# Mutating a minibinder against C-type lectin domain family 1 member A

The starting design is a 70-residue, three-helix minibinder that rests its third helix against the lectin domain of human C-type lectin domain family 1 member A.

Target sequence: HGDNCYQFYKDSKSWEDCKYFCLSENSTMLKINKQEDLEFAASQSYSEFFYSYWTGLLRPDSGKAWLWMDGTPFTSELFHIIIDVTSPRSRDCVAILNGMIFSKDCKELKRCVCE

Starting binder: MEISSSEYRRILQEAQEFARRVVEEARREGRDVSPKEMQKAAAKFAKEKGFSPIERAILLMQVEDYMGEQ

Predicted starting complex, target first:
């Protein structure tokens, strides 16, 4: 309940598998609507060591806009996506690590966070 | 927070060389490196090199990827 109720999981999965996992938990993948959401998610995921987590943000290819899973567009005024130089030209997905936002190959294994 | 492609690639190369060195040193001592041990060493490395927050994040992400491939 509440706007900032996130659940973090330790098992690493592809972006797609995290999507289905969150759905199976009656949840959705992380959506960041404002800077405070980013800071809260980072604070909740913080531990002695930093791990990356998939978010619900992706694009079909490098020529397309970034969209959240609910279809709403990403607002670049809120935060900047660091494009990993190894990220594919095709579909790529967005992960968070230590409050930083990266584009990565959607097939990479990263932890899930559901809300 | 922006970083040029050349700076990004430089940090990636430094991160890969660092991670490889840590694993090889441990192997010469007859032991494996845990993900937590590697991340702790990476944090120390970033501090010694004076990495900015973005450079540190790139290092940690690459180290995580490197360990996942081992």
């Amino acid at each position: 309940h509440g706007d900032n109720c996130y659940q973090f999981y330790k098992d690493s999965k592809s972006w797609e598998d995290c999507k289905y996992f969150c759905l199976s938990e009656n949840s959705t993948m992380l959506k960041i609507n404002k800077q405070e959401d980013l800071e809260f998610a980072a604070s909740q995921s913080y531990s002695e060591f930093f791990y990356s987590y998939w978010t619900g943000l992706l694009r079909p290819d490098s020529g397309k806009a970034w969209l959240w899973m609910d279809g709403t567009p990403f607002t670049s005024e809120l935060f900047h996506i660091i494009i990993d130089v190894t990220s594919p030209r095709s579909r790529d997905c967005v992960a968070i690590l230590n409050g930083m936002i990266f584009s990565k190959d959607c097939k990479e294994l990263k932890r899930c966070v559901c809300e | 927070m922006e970083i040029s492609s050349s700076e990004y690639r430089r940090i990636l190369q430094e991160a890969q060389e660092f991670a490889r060195r840590v694993v090889e040193e441990a192997r010469r001592e007859g032991r494996d490196v845990s993900p937590k041990e590697m991340q702790k060493a990476a944090a120390k490395f970033a501090k010694e090199k004076g990495f900015s927050p973005i450079e540190r994040a790139i290092l940690l992400m690459q180290v995580e990827d490197y360990m996942g491939e081992q």

On helix 3, binder A57, L60 and M61 cover a hydrophobic patch formed by target F50, L97, M100 and F102, while binder E64 hydrogen-bonds to target S52. Helices 1 and 2 touch neighbouring target loops.

None of these binders has been made or tested; all structures and outcomes are computed. Each step mutates the parent sequence, meaning the best binder so far.

## Step 1: A43K

Binder A43, on helix 2, makes no lasting target contact. What does lysine here do to binding?

Result: Predicted binding holds steady, and the parent stays. Lysine finds no stable partner either, which probably explains the indifference.

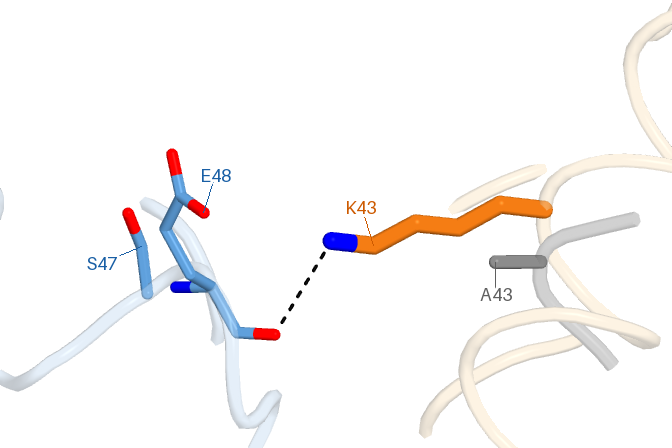
A43K near target S47 and E48, with the old side chain gray, the new one orange and target residues blue. Only one of the repeated predictions is pictured each time, with dashes for its possible hydrogen bonds; the text follows the consensus of the predictions, so the two can differ.

## Step 2: M1L/Y8V/M61W

Binder M1, in the opening loop, touches target M100; Y8, on helix 1, meets target D84 and V85; M61 covers target S52, L97, F102 and K104. Is this variant an improvement or a regression?

Result: A predicted regression, with no reliable bound position. Tryptophan may crowd the patch, though the other mutations could also be responsible.

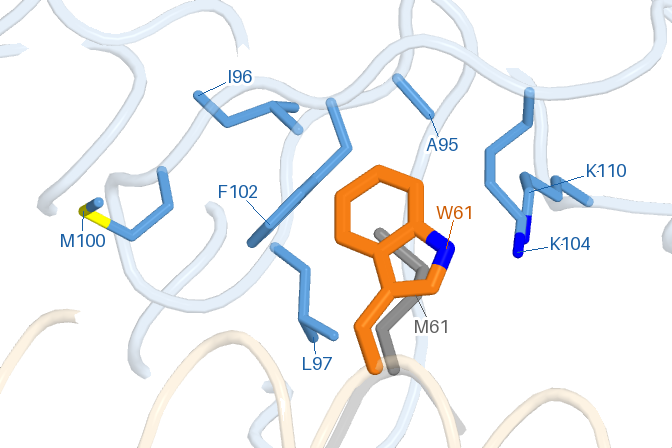
M61W among target L97, M100, F102 and K104.

## Step 3: E2H/P35D/G68N

These binder positions, in the opening loop, helix 2 and helix 3 respectively, lack steady contacts. Does binding go down after the mutations?

Result: No, predicted binding goes up, and this becomes the parent sequence. D35 lies against target Y51 and hydrogen-bonds to it, H2 grazes target H80, and N68 stays free. Binder Y8 also reaches target F102. The new hydrogen bond plausibly helps, but no mutation is isolated.

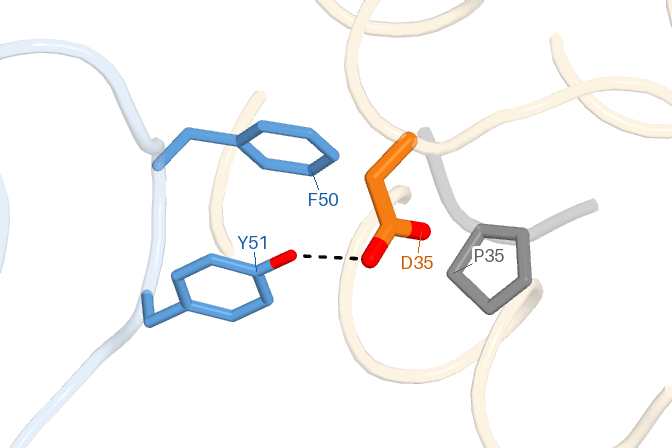
P35D beside target F50 and Y51.

## Step 4: H2E/Q39M/A57V

Binder H2 grazes target H80, Q39 on helix 2 meets target F49 and F50, and A57 faces target M100 and F102. Would these mutations make a poorer binder?

Result: Yes, a poorer one is predicted. V57 adds target I82 and L97, and M39 shifts to target F50 and Y51, but binder D35 loses its hydrogen bond. The extra hydrophobic contacts may come at the expense of the existing fit.

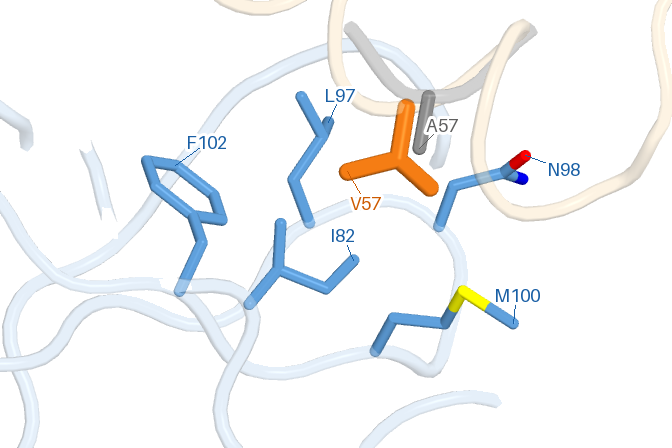
A57V among target I82, L97, M100 and F102.

## Step 5: S5P/Q39E/M61A

Binder S5, on helix 1, brushes target V85; Q39 meets target F49 and F50; M61 covers target L97, F102 and K104. True or false: these mutations weaken binding.

Result: True, in the prediction. P5 and E39 keep their contacts, but A61 hardly reaches methionine's partners, suggesting an underfilled interface.

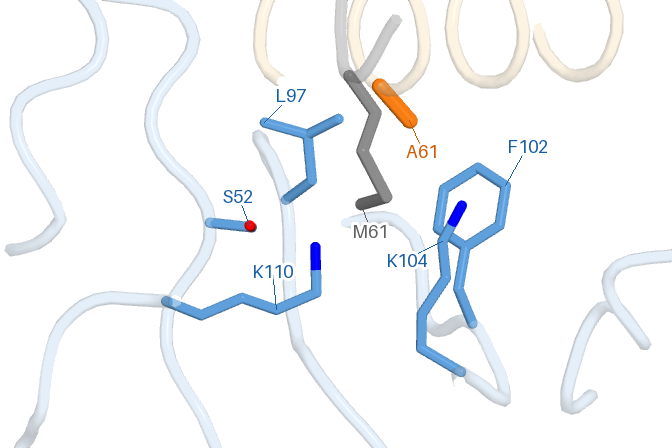
M61A facing target L97, F102 and K104.

## Step 6: A57V/L60M/E64K

Binder A57 and L60 sit on the hydrophobic patch, while E64 touches target F50 and Y51 and hydrogen-bonds to target S52. How does this variant compare with the parent?

Result: It is predicted to bind more weakly. K64 loses the hydrogen bonds, and M60 loses target L97, which V57 picks up. Lysine cannot accept hydrogen bonds as glutamate does, a likely contributor.

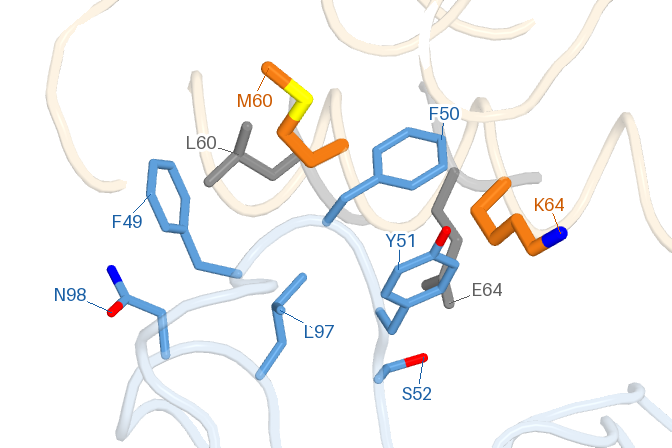
E64K and L60M near target F50, Y51, S52 and L97.

## Step 7: E64Y

Binder E64 hydrogen-bonds to both the backbone and side chain of target S52. What does tyrosine do to binding?

Result: It greatly weakens predicted binding, leaving no dependable placement. A bulky, neutral ring seems a poor substitute for the carboxylate.

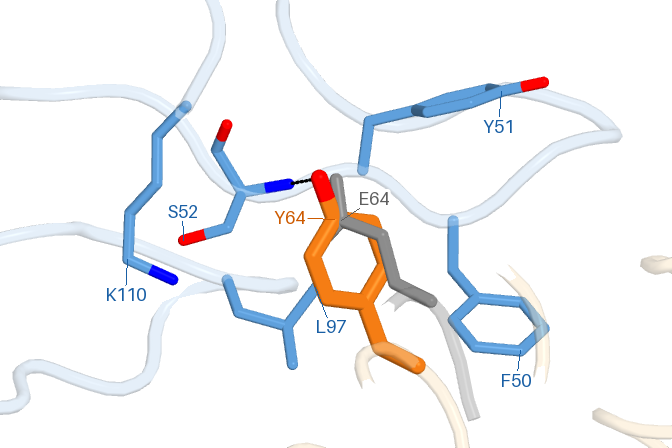
E64Y near target F50, Y51, S52 and K110.

## Step 8: E64Q

Glutamine keeps the shape of binder E64, the partner of target S52, but removes its charge. Improvement or regression?

Result: A predicted regression. Q64 keeps both hydrogen bonds but leaves target F50, and binder M1 and D35 lose their own hydrogen bonds. Together with the lysine and tyrosine variants, this suggests that the negative charge matters.

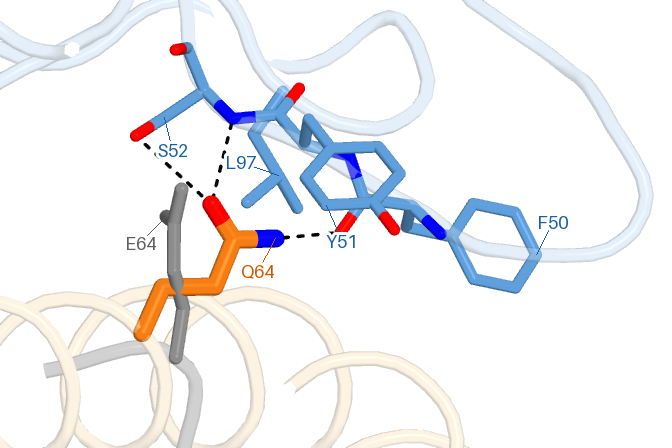
E64Q beside target F50, Y51 and S52.

## Step 9: Y8W/E64Q/D65F

Binder Y8 touches target I82, D84, V85 and F102; E64 holds target S52; D65 sits near the similarly charged target E108. Does binding drop?

Result: Yes, predicted binding drops sharply, and no convincing complex emerges. E64Q alone costs less, so one or both new aromatic residues probably add to the damage.

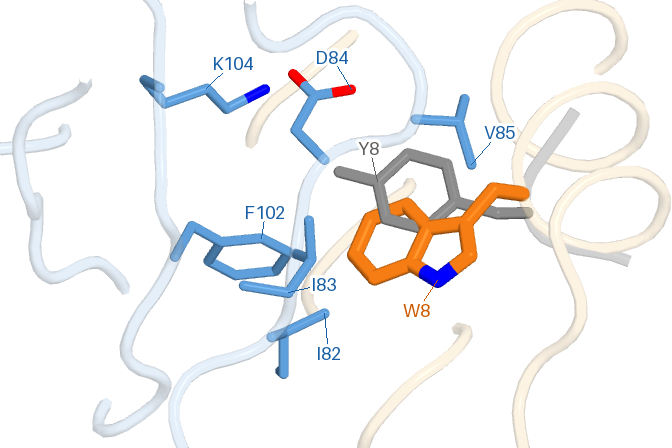
Y8W, laid onto the parent's pose, near target I82, D84, V85 and F102.

## Step 10: M1A/I3V/V63P

Binder M1 touches target M100 and makes a backbone hydrogen bond to target H80. I3 grazes target I82, and V63 meets target F50. Would these mutations leave a poorer binder?

Result: Yes, a far poorer one is predicted, with its position unresolved. Proline lacks a backbone amide hydrogen and may disrupt helix 3, although its effect is not separated from the others.

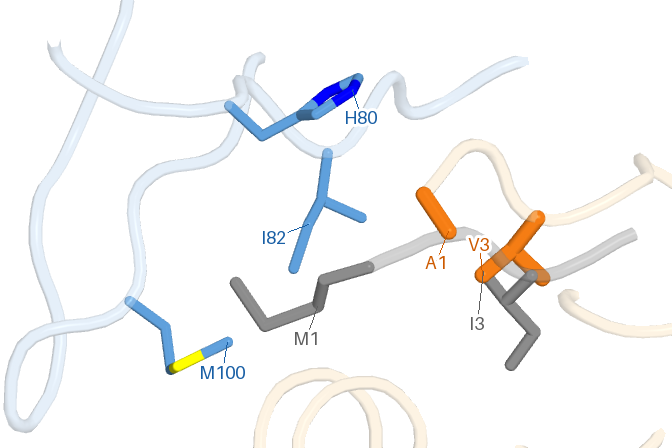
M1A and I3V near target H80, I82 and M100.

## Step 11: M1Q/S5P/Q39E

Binder M1 contacts target H80 and M100, S5 brushes target V85, and Q39 meets target F49 and F50. True or false: this variant binds more weakly.

Result: False; predicted binding strengthens, and this becomes the parent. Q1 keeps target M100, which binder I54 now also touches, and E39 keeps target F49. These small shifts do not clearly explain the gain. Since step 5 shares S5P/Q39E, M61A looks the likelier cause of that loss.

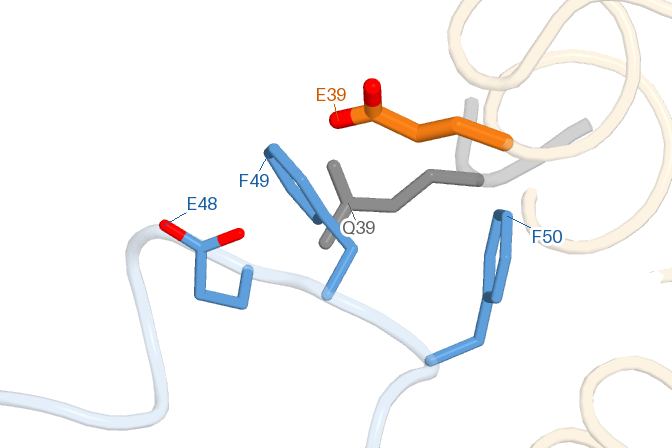
Q39E beside target E48, F49 and F50.

## Step 12: E69R

Binder E69, at the end of helix 3, has no lasting target contact. How does the charge-reversed variant compare?

Result: It is predicted to bind more tightly and becomes the parent. R69 has no steady partner either, but binder D65 no longer sits close to target E108. Reduced repulsion is a possible explanation.

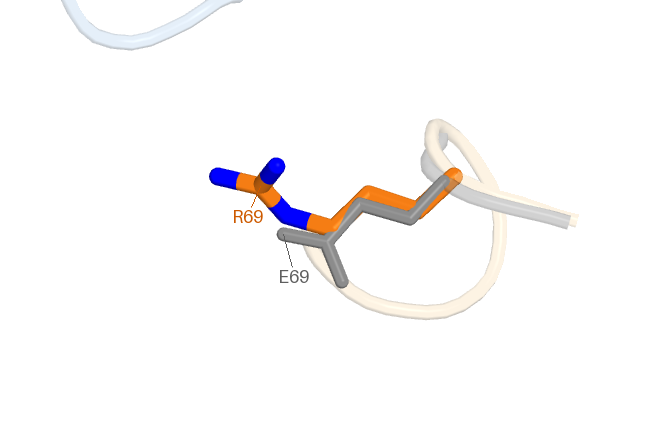
E69R, with no target residue close enough to draw.

## Step 13: A43K/I58V/L60V

Binder A43 is free, I58 touches target F102, and L60 spans target F49, F50 and L97. What do these mutations do to binding?

Result: They weaken predicted binding. Both valines keep their partners and K43 reaches target F49, but binder A57 loses target M100 and binder M67 loses target F50. A43K is neutral in step 1, so suspicion falls on the shorter side chains.

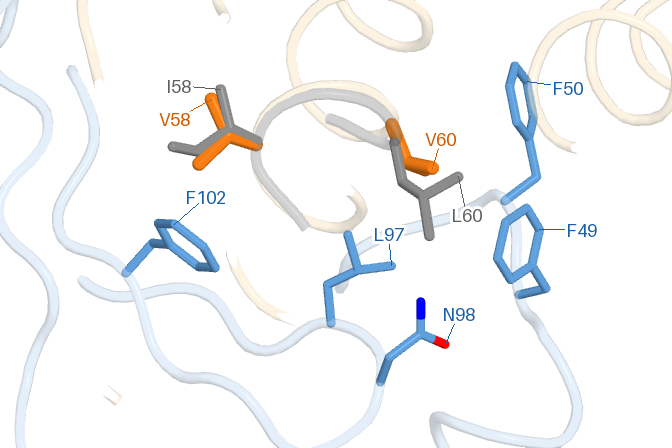
L60V and I58V near target F49, F50, L97 and F102.

## Step 14: P5M/R56I/A57V

Binder P5 grazes target V85, R56 on helix 3 rests against target F49, and A57 faces target M100 and F102. Improvement or regression?

Result: A large predicted regression. M5 settles against target V85, but I56 loses contact, and both V57 and binder Y8 lose target F102. Every variant carrying A57V fares worse, hinting at limited room, though it never appears alone.

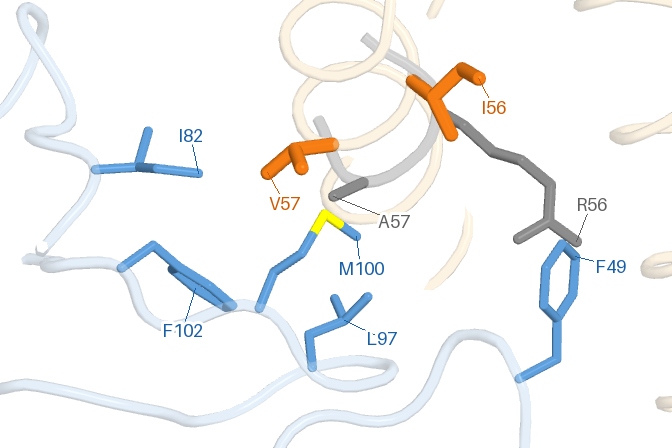
A57V and R56I near target F49, M100 and F102.

## Step 15: Q16L/I54V/L60A

Binder Q16, on helix 1, is free; I54 touches target I82 and M100; L60 spans target F49, F50 and L97. Does binding go down?

Result: Yes, predicted binding falls. L16 remains free and V54 keeps its partners, while A60 loses target F50. Alanine probably covers too little of the patch.

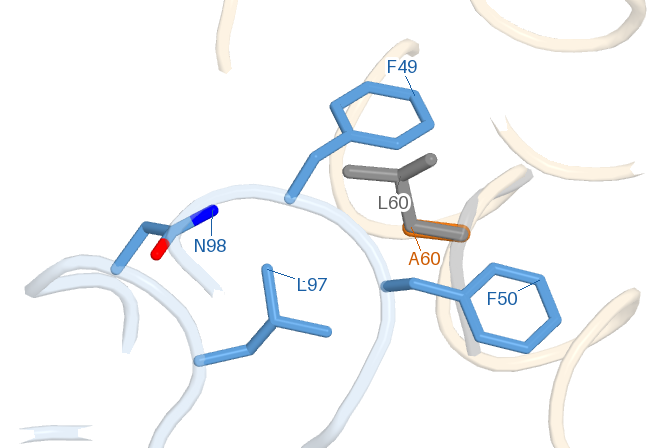
L60A facing target F49, F50 and L97.

## Step 16: Y8W/D35Y/L60Q

Binder Y8 touches target D84, V85 and F102, D35 hydrogen-bonds to target Y51, and L60 covers the hydrophobic patch. Would this be a poorer binder?

Result: Yes, a much poorer one is predicted. W8 adds target I82 and I83, but Y35 loses the hydrogen bond, and Q60 trades its hydrophobic contacts for a hydrogen bond to target N98. The losses seem to outweigh the gains.

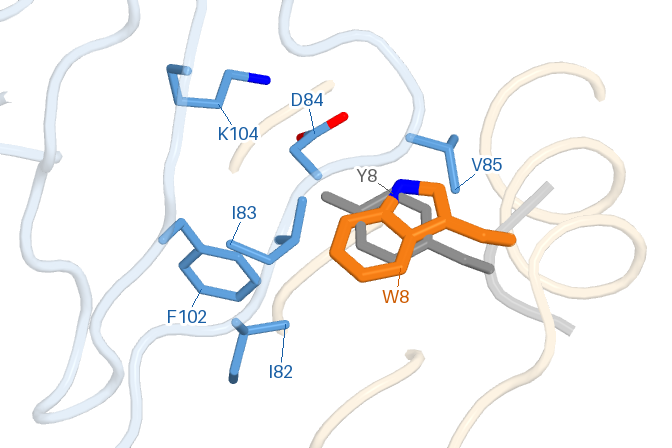
Y8W among target I82, I83, D84, V85 and F102.

## Step 17: L60V

Binder L60 lies against target F49, F50 and L97. True or false: shortening it to valine weakens binding.

Result: True, predicted binding weakens. V60 loses target F49, and binder E64 loses a salt bridge to target K110. Valine retains all three partners in step 13, so leucine's overall fit probably matters more than any single contact.

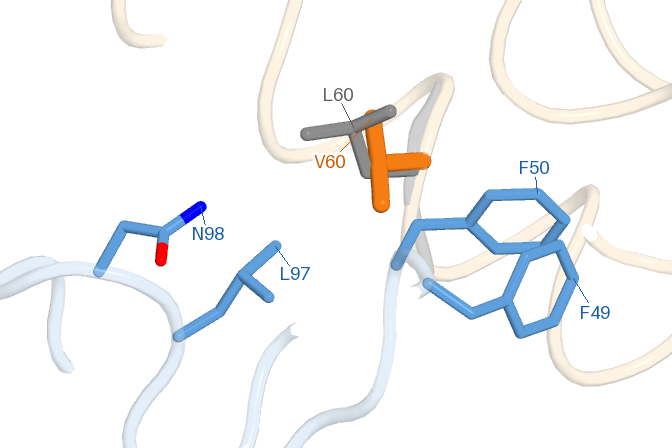
L60V facing target F49, F50 and L97.

## The final design and what the target wants

The best design comes from step 12 and carries M1Q/E2H/S5P/P35D/Q39E/G68N/E69R. It is predicted to bind far better than the start, with a confidently modelled interface.

Final binder: QHISPSEYRRILQEAQEFARRVVEEARREGRDVSDKEMEKAAAKFAKEKGFSPIERAILLMQVEDYMNRQ

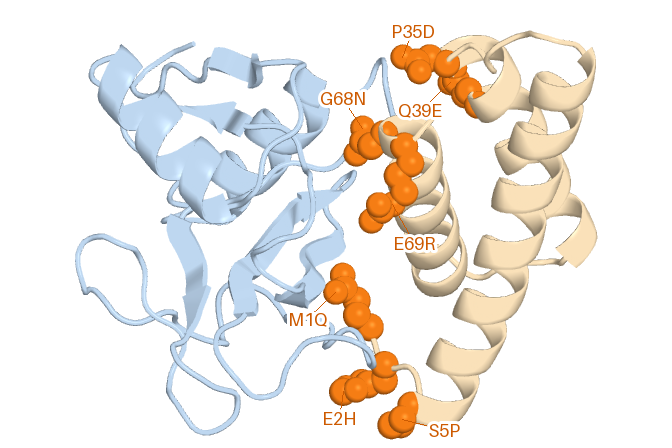
The final complex, with the target pale blue, the binder pale orange and mutated side chains as orange spheres.

The predictions favor a closely fitting hydrophobic face on helix 3 against target F49, F50, L97, M100 and F102. Single mutations support leucine at binder position 60 and, beside that face, glutamate at 64 to engage target S52 and K110. Combined mutations suggest keeping a small A57, a long M61 and Y8 on the binder.

Around this core, they favor arginine over glutamate at binder position 69 and, less certainly, aspartate at 35 to hydrogen-bond with target Y51. They argue against shorter or polar side chains at 60, removing the negative charge at 64, and probably proline within helix 3 or extra bulk at 8, 57 and 61.